# Nanobody mutations against a PqqD family protein

The target was a PqqD family protein from Tyzzerella sp. An114.

Target sequence: MGRYDKGVCGVKIKEGFFLHEMGNDNVVITAGDAAEIFTGMLRLNDTGVFLWKLLENNPTLDYIIDAFVDEYDVDREIAKEDVLKYIDILRSVGGLEE

Starting nanobody, numbered sequentially rather than by an antibody scheme: QVQLVESGGGLVQAGGSLRLSCAASGRTSSIESMGWFRQAPGKEREFVAAITFVGDIEYYADSVKGRFTISRDNAKNTVYLQMNSLKPEDTAVYYCAAKVSVTNIMRPEAYDYWGQGTQVTVSS

A model of the two together, with the target as the first chain:
Amino acid sequence: MGRYDKGVCGVKIKEGFFLHEMGNDNVVITAGDAAEIFTGMLRLNDTGVFLWKLLENNPTLDYIIDAFVDEYDVDREIAKEDVLKYIDILRSVGGLEE
Amino acid sequence: QVQLVESGGGLVQAGGSLRLSCAASGRTSSIESMGWFRQAPGKEREFVAAITFVGDIEYYADSVKGRFTISRDNAKNTVYLQMNSLKPEDTAVYYCAAKVSVTNIMRPEAYDYWGQGTQVTVSS
């Protein structure tokens, strides 16, 4: 195990990354020092917004997966794969606190 | 192998619109994201837009946000770039690219497959 116990380590959105919901559009933008980390724009669908709002509360990975399974009624292994890819996307743009 | 074929390029006046298409064929089941890059003469290739196949997350460069929209069809092997409000500085060869992961999506060196490119010329 990479020196982190699941029940202690949370995943959290980095300060300066904001979800802005504008009518039919859900975009992630950056402000302050975060704008130097990521200068583009992400657009999320409803599933992405659901996951984003969970991440704002510093959840464990297992909590996110369980919430995804409960919300979308899908197999846990499928949910895990999708959640991990979403997290990888956010990590790659510098959007997660490590 | 994966083959990418772009179409839809051409000559258009400033303020006009074009729609680029990129069809992927071959062993496409491993593709997890596709995107568009562009290269003007004498300049480095730059990121334009991309979409992940998981989550349909759309990425846009600052220079094109609000004007360009990336989408894909439900068959999951074709992506489109709708380019509105075109400017002369959008003139470039546009390349479709595909990758087998969802990370480093704005970095051209991270892409596994490339099309041959389609010319877009915006006249003033």

All structures and effects on binding here are predictions, not measurements, and may be mistaken.

## D56T and T103Q

The first candidate combined D56T with T103Q and was predicted to bind far worse than the starting design, the current lead. In CDR2, Asp56 had only grazed the target's Arg43 and Asn45, while Thr103 in CDR3 had rested against its helical residues Asp88 and Ser92. The mutant could not be placed reliably on the target, and neither mutation could be singled out.

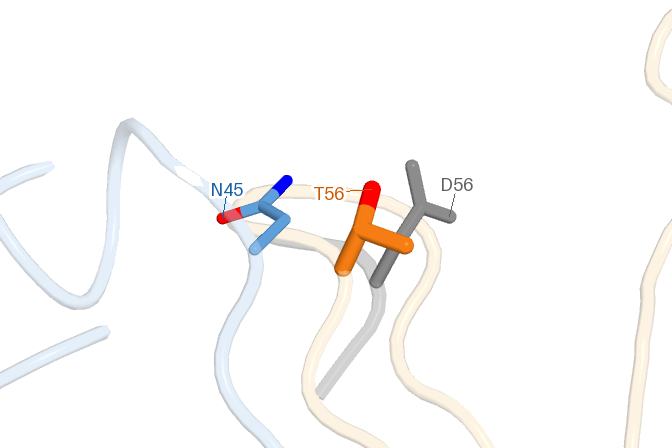
D56T near the target's Asn45, with the old side chain gray, the new one orange and target residues blue. Only one of the repeated predictions is pictured each time, with dashes for its possible hydrogen bonds; only those that persist from model to model count as bonds in the text.

## I57E and E58R

Mutating neighbouring CDR2 residues, I57E and E58R, was predicted to diminish binding sharply. Ile57 had nestled among the target's Leu42, Leu44, Tyr86 and Ile89, a hydrophobic patch ill suited to a carboxylate. Glu58 had paired its backbone with the target's Arg43 and formed a salt bridge to that side chain, which an arginine would repel. Either change could explain why no convincing complex emerged.

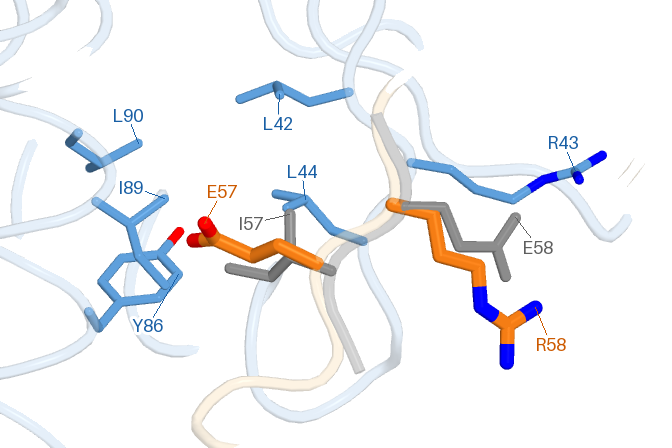
I57E and E58R overlaid on the lead's pose, by the target's Leu42, Arg43, Leu44, Tyr86 and Ile89.

## I57N and Y59E

With I57N and Y59E, the nanobody was predicted to bind much worse, and its position became uncertain. Tyr59 had lain against the target's Leu42, Ile89 and Val93, continuing the nonpolar contact made by Ile57. Burying an amide and an acid there would probably cost hydration with little in return.

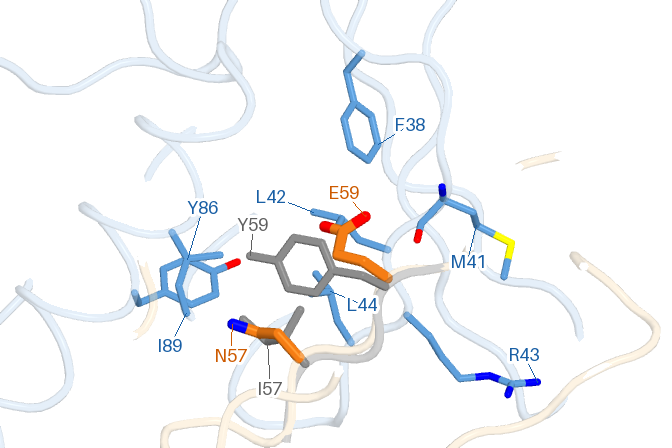
I57N and Y59E overlaid on the lead's pose, with the target's Phe38, Leu42, Leu44, Tyr86 and Ile89.

## V102D and N104E

The CDR3 pair V102D and N104E was predicted to bind worse. Val102 had leaned on the target's Lys85 and Ile89, whereas Asn104 only brushed its Ser92. An aspartate might in principle pair with that lysine, but it would also sit beside the isoleucine, and the model offered no dependable arrangement.

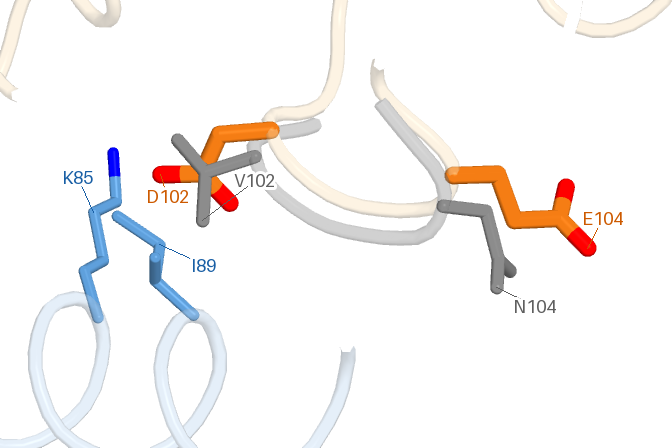
V102D and N104E, with the target's Lys85 and Ile89.

## E32I

On its own, E32I was predicted to diminish binding greatly. Glu32 in CDR1 had formed a salt bridge with the target's Lys85, which isoleucine cannot do. The candidate had no well-defined binding mode, suggesting that this charge pair helped anchor the nanobody.

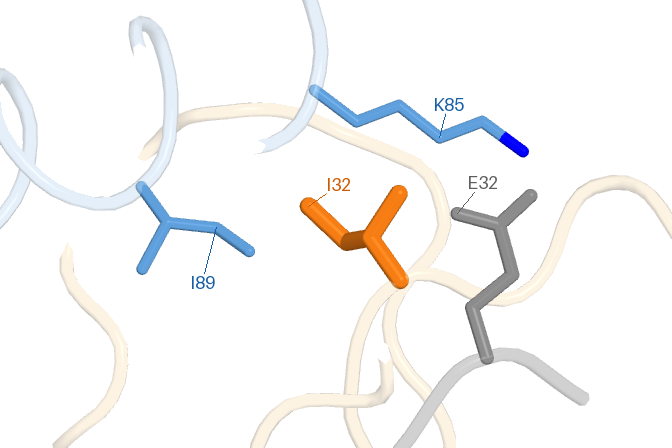
E32I beside the target's Lys85 and Ile89.

## E32Q and E58R

A candidate carrying E32Q and E58R was predicted to bind far worse. Glutamine kept the shape of Glu32 but removed the charge facing the target's Lys85, while Arg58 would confront the target's Arg43 with a like charge. Giving up both salt bridges plausibly explained the unresolved placement.

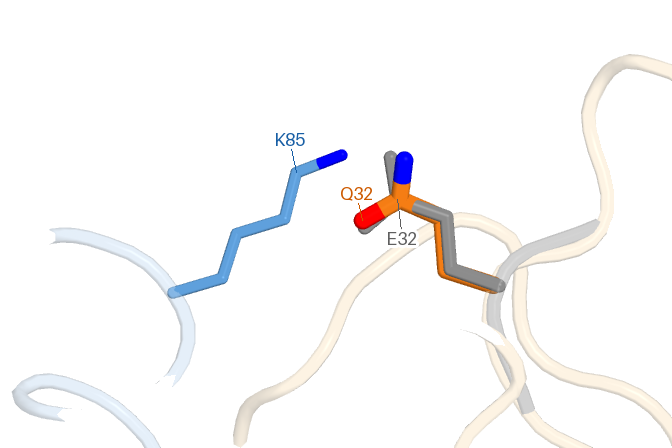
E32Q overlaid on the lead's pose, next to the target's Lys85.

## E32Q and E58W

Pairing E32Q with E58W was also predicted to diminish binding severely, with no trustworthy complex. Tryptophan can stack against arginine and would not repel the target's Arg43. Even so, it did not appear to compensate for the loss of both of the nanobody's glutamates.

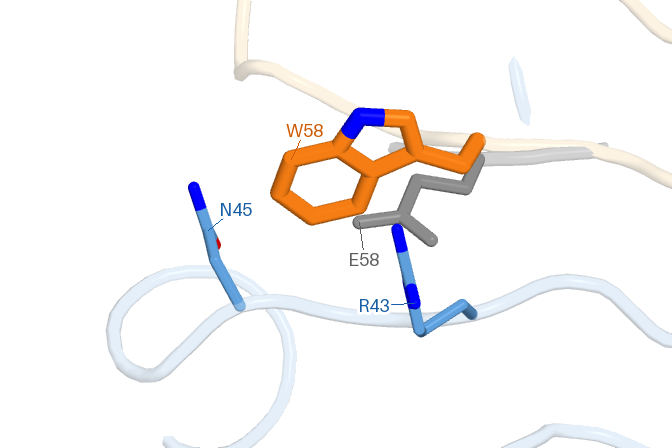
E58W near the target's Arg43 and Asn45.

## T52Q

The single CDR2 mutation T52Q was predicted to bind worse. Gln52 touched the target's Ile89, as Thr52 had. Elsewhere, the nanobody's Glu32 gained side-chain packing with the target's Lys85, and its Thr103 lost contact with Asp88. These shifts did not clearly explain the result, though a long polar side chain may be a poor partner for isoleucine.

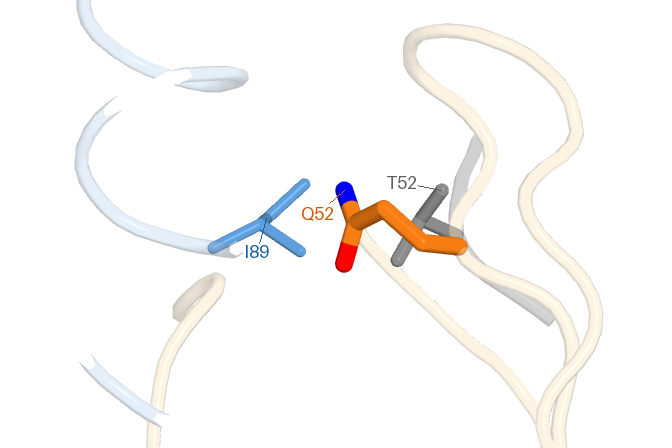
T52Q against the target's Ile89.

## I57K and E58Q

Together, I57K and E58Q were predicted to bind far worse, leaving the docking uncertain. Lysine would carry a charge into the hydrophobic site that Ile57 had filled, and Gln58 could not keep the salt bridge to the target's Arg43.

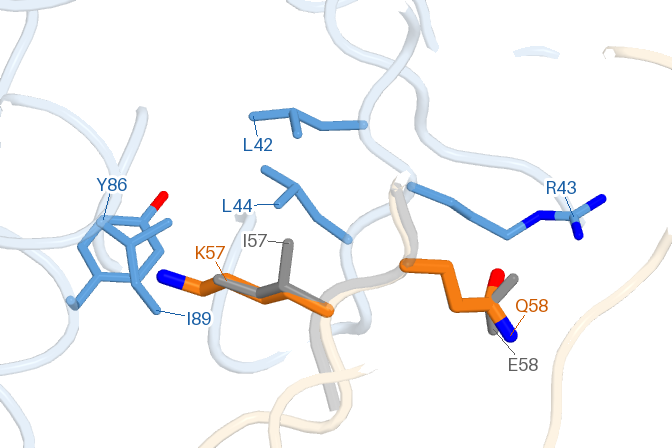
I57K and E58Q overlaid on the lead's pose, among the target's Leu42, Arg43, Leu44, Tyr86 and Ile89.

## V102K

A large loss of binding was predicted for V102K, which yielded no reliable complex. Lysine could have reached toward the target's Asp88, but it replaced a valine lying against Lys85 and Ile89. Taken with the earlier aspartate candidate, this suggested that the site preferred a compact nonpolar group to either charge.

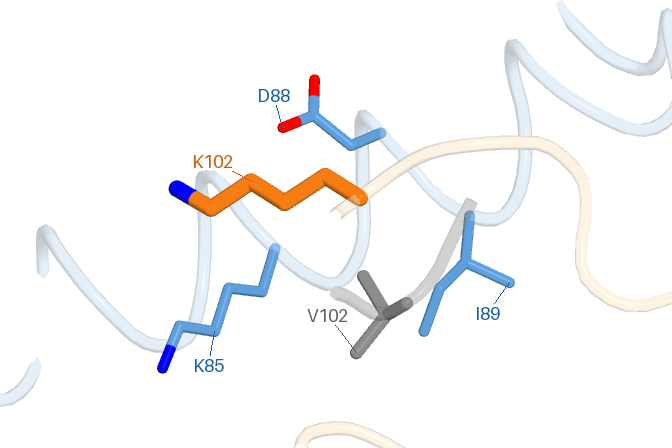
V102K overlaid on the lead's pose, near the target's Lys85, Asp88 and Ile89.

## I57V and I105P

The combination of I57V and I105P was predicted to bind better and became the current lead. Val57 still met the target's Leu42, Leu44 and Ile89 but no longer reached Tyr86, and the nanobody's Tyr59 lost its contact with Ile89. In CDR3, Pro105 skimmed the target's Ser92, where Ile105 had made no lasting contact. The contacts did not account for the gain. Proline may have stiffened the loop, but the mutations were never separated.

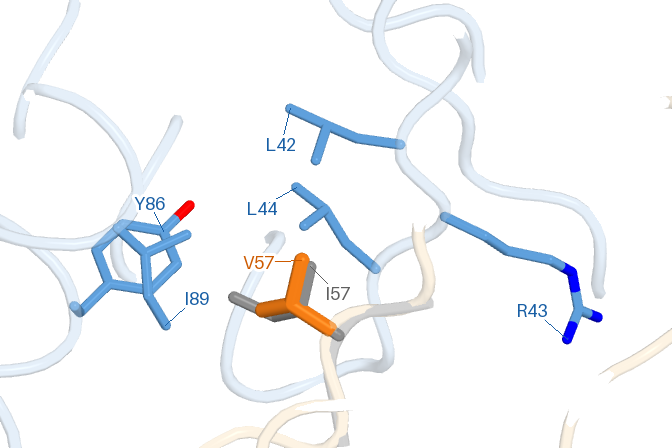
I57V among the target's Leu42, Leu44, Tyr86 and Ile89.

## V57D and T103Q

Adding V57D and T103Q to the new lead was predicted to diminish binding drastically, and no clear binding mode remained. Aspartate would put a charge where Val57 had met the target's Leu42, Leu44 and Ile89. Gln103 again replaced the small threonine beside the target's Asp88 and Ser92, so its own effect stayed unknown.

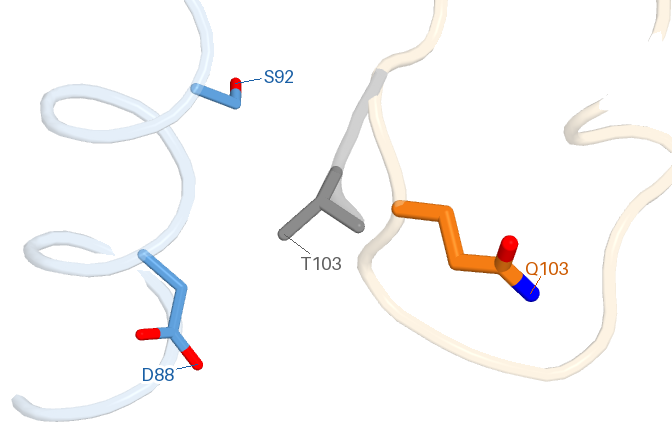
T103Q overlaid on the lead's pose, beside the target's Asp88 and Ser92.

## G55L

In CDR2, G55L was predicted to boost binding greatly, and this candidate took over as the current lead. Gly55 had offered only a backbone hydrogen bond to the target's Asn45. Leu55 kept that bond and laid its side chain against the target's Thr47 and Tyr86, while the nanobody's Val57 now reached Tyr86 too. The leucine apparently covered surface that glycine had left unused.

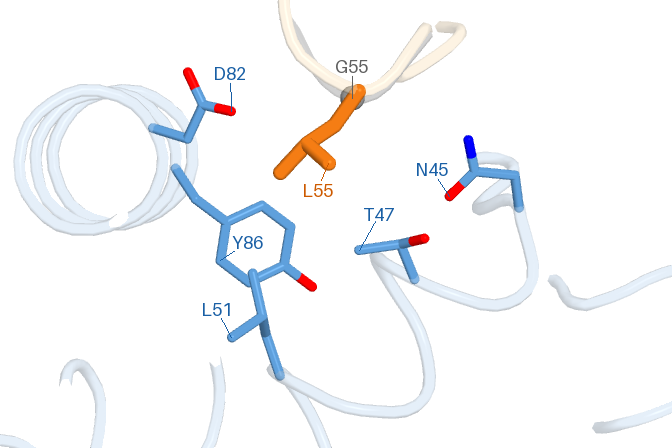
G55L with the target's Asn45, Thr47, Leu51, Asp82 and Tyr86.

## T52I and Y59F

The next candidate, with T52I and Y59F, was predicted to bind better and became the current lead. Ile52 kept the threonine's contact with the target's Ile89. Phe59 retained the target's Leu42 and Val93 and added Phe38 and Ile89. In CDR3, Asn104 gained a backbone hydrogen bond to the target's Ser92, and Pro105 settled against its Val93. Each mutation removed a hydroxyl beside nonpolar surface, which may have allowed a closer fit, though their shares could not be told apart.

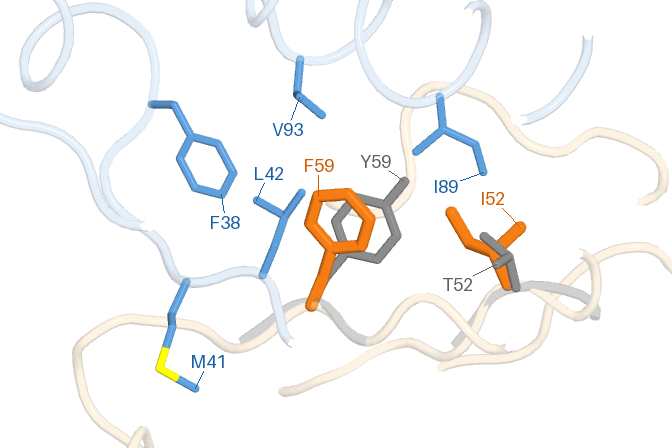
Y59F and T52I with the target's Phe38, Leu42, Ile89 and Val93.

## I52V and F59R

I52V with F59R was predicted to bind far worse, and the complex could not be modelled with confidence. Valine merely shortened the side chain facing the target's Ile89. Arginine seemed the likelier cause, since it brought a charge to the hydrophobic surface that Phe59 had covered.

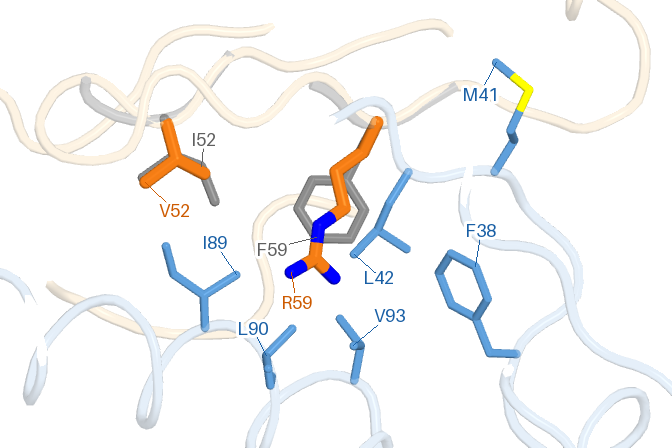
F59R and I52V overlaid on the lead's pose, by the target's Phe38, Leu42, Ile89 and Val93.

## E32Q and P105Y

Introducing E32Q and P105Y was predicted to diminish binding substantially. Gln32 made a hydrogen bond to the target's Lys85 in place of the salt bridge. Tyr105 gave up the proline's contact with the target's Val93 and only grazed Ser92. The nanobody's Asn104 also lost its bond to Ser92, and its Met106 left the target's Phe38. A weaker polar link and a disturbed CDR3 could both have contributed.

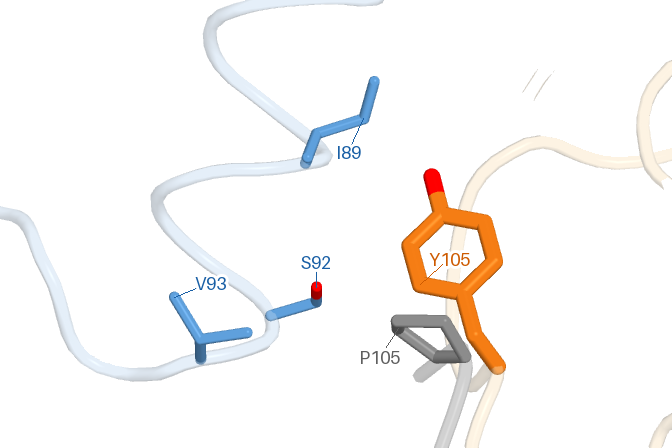
P105Y near the target's Ile89, Ser92 and Val93.

## V54Y and E58Y

The CDR2 tyrosines V54Y and E58Y were predicted to bind much worse than the current lead. Tyr54 kept the valine's contacts with the target's Asp82 and Lys85 and added Tyr86, while the nanobody's Val57 shifted from Tyr86 to Leu42. Tyr58 still lay against the target's Arg43 but lost both the salt bridge and the backbone pairing. Those losses probably outweighed any extra aromatic contact.

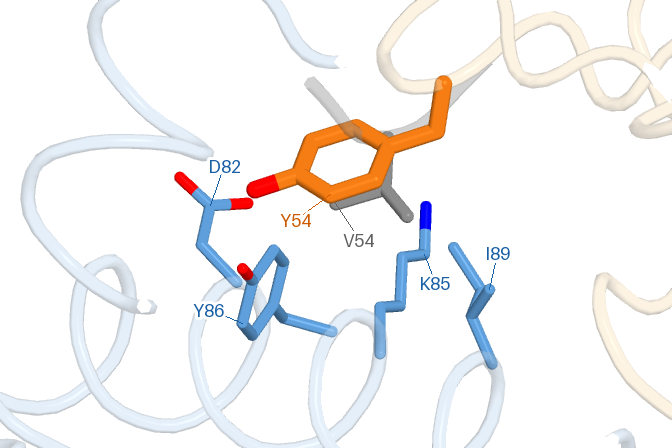
V54Y beside the target's Asp82, Lys85, Tyr86 and Ile89.

## L55R

For L55R alone, the prediction was far worse binding. Arg55 kept the backbone bond to the target's Asn45 and the contact with Thr47, reached Phe68 and formed a salt bridge with Asp82. The nanobody's Val57 also picked up the target's Leu42. However, position 55 no longer touched the target's Tyr86, and leucine's nonpolar fit there was apparently worth more than the new charge pair.

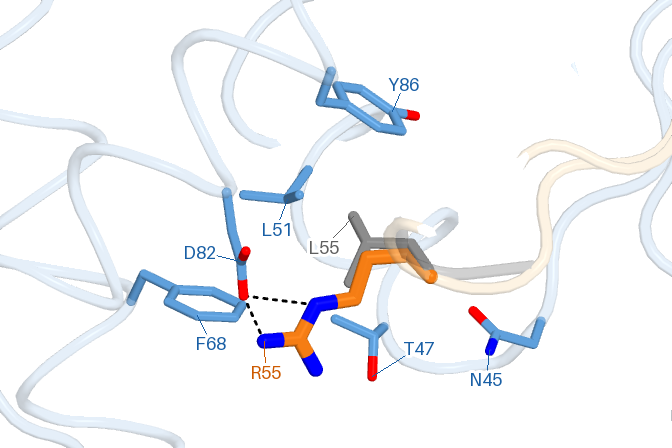
L55R with the target's Asn45, Thr47, Phe68, Asp82 and Tyr86.

## E32L and F59H

A candidate with E32L and F59H was predicted to bind far worse and had no dependable placement. Leucine removed the salt bridge to the target's Lys85. Histidine kept a ring at position 59, but a smaller, more polar one for the surface formed by the target's Phe38, Leu42, Ile89 and Val93. Either could have been responsible.

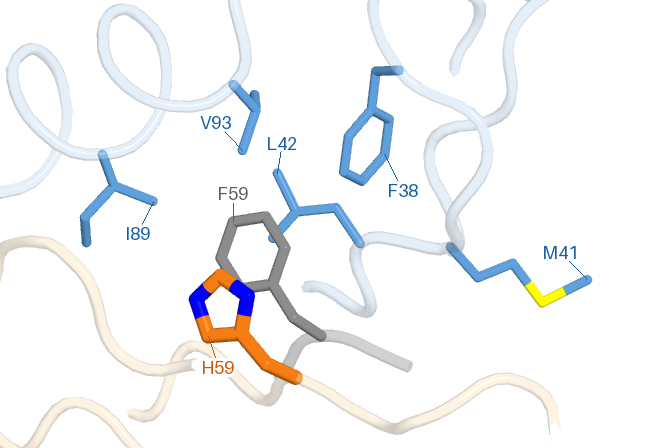
F59H with the target's Phe38, Leu42, Ile89 and Val93.

## The final design

The best design overall carried T52I, G55L, I57V, Y59F and I105P. It was predicted to bind far better than the starting nanobody, with a confidently modelled interface.

Final sequence: QVQLVESGGGLVQAGGSLRLSCAASGRTSSIESMGWFRQAPGKEREFVAAIIFVLDVEFYADSVKGRFTISRDNAKNTVYLQMNSLKPEDTAVYYCAAKVSVTNPMRPEAYDYWGQGTQVTVSS

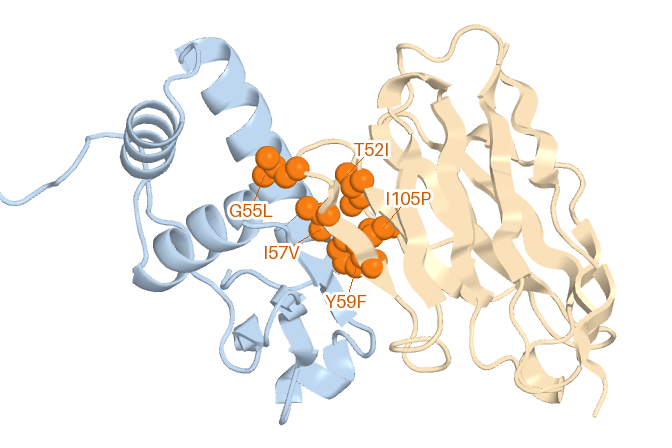
The final complex, with the target pale blue, the nanobody pale orange and the side chains that differ from the start as orange spheres.

## What this target wants from a binder

The predictions favored nonpolar CDR2 side chains on the surface between the target's Met41–Leu44 strand and its Asp82–Val93 helix. The clearest case was the binder's Leu55 against Thr47 and Tyr86. The favored set also included Val57 by the target's Leu44 and Tyr86, Ile52 on Ile89, and Phe59 across Phe38, Leu42, Ile89 and Val93.

Around this core, the models favored the binder's Glu32 opposite Lys85 and Glu58 opposite Arg43, although position 58 was never changed alone. Backbone hydrogen bonds joined the binder's Leu55, Glu58 and framework Tyr60 to the target's Asn45, Arg43 and Met41, respectively. In CDR3, the compact Val102, Thr103 and Pro105 lay along the target's helix, with Asn104 bonded to Ser92 and Met106 against Phe38.

The predictions argued against replacing either glutamate, against charged or strongly polar side chains at binder positions 52, 55, 57, 59 and 102, and against trading a snug hydrophobic contact for a new salt bridge.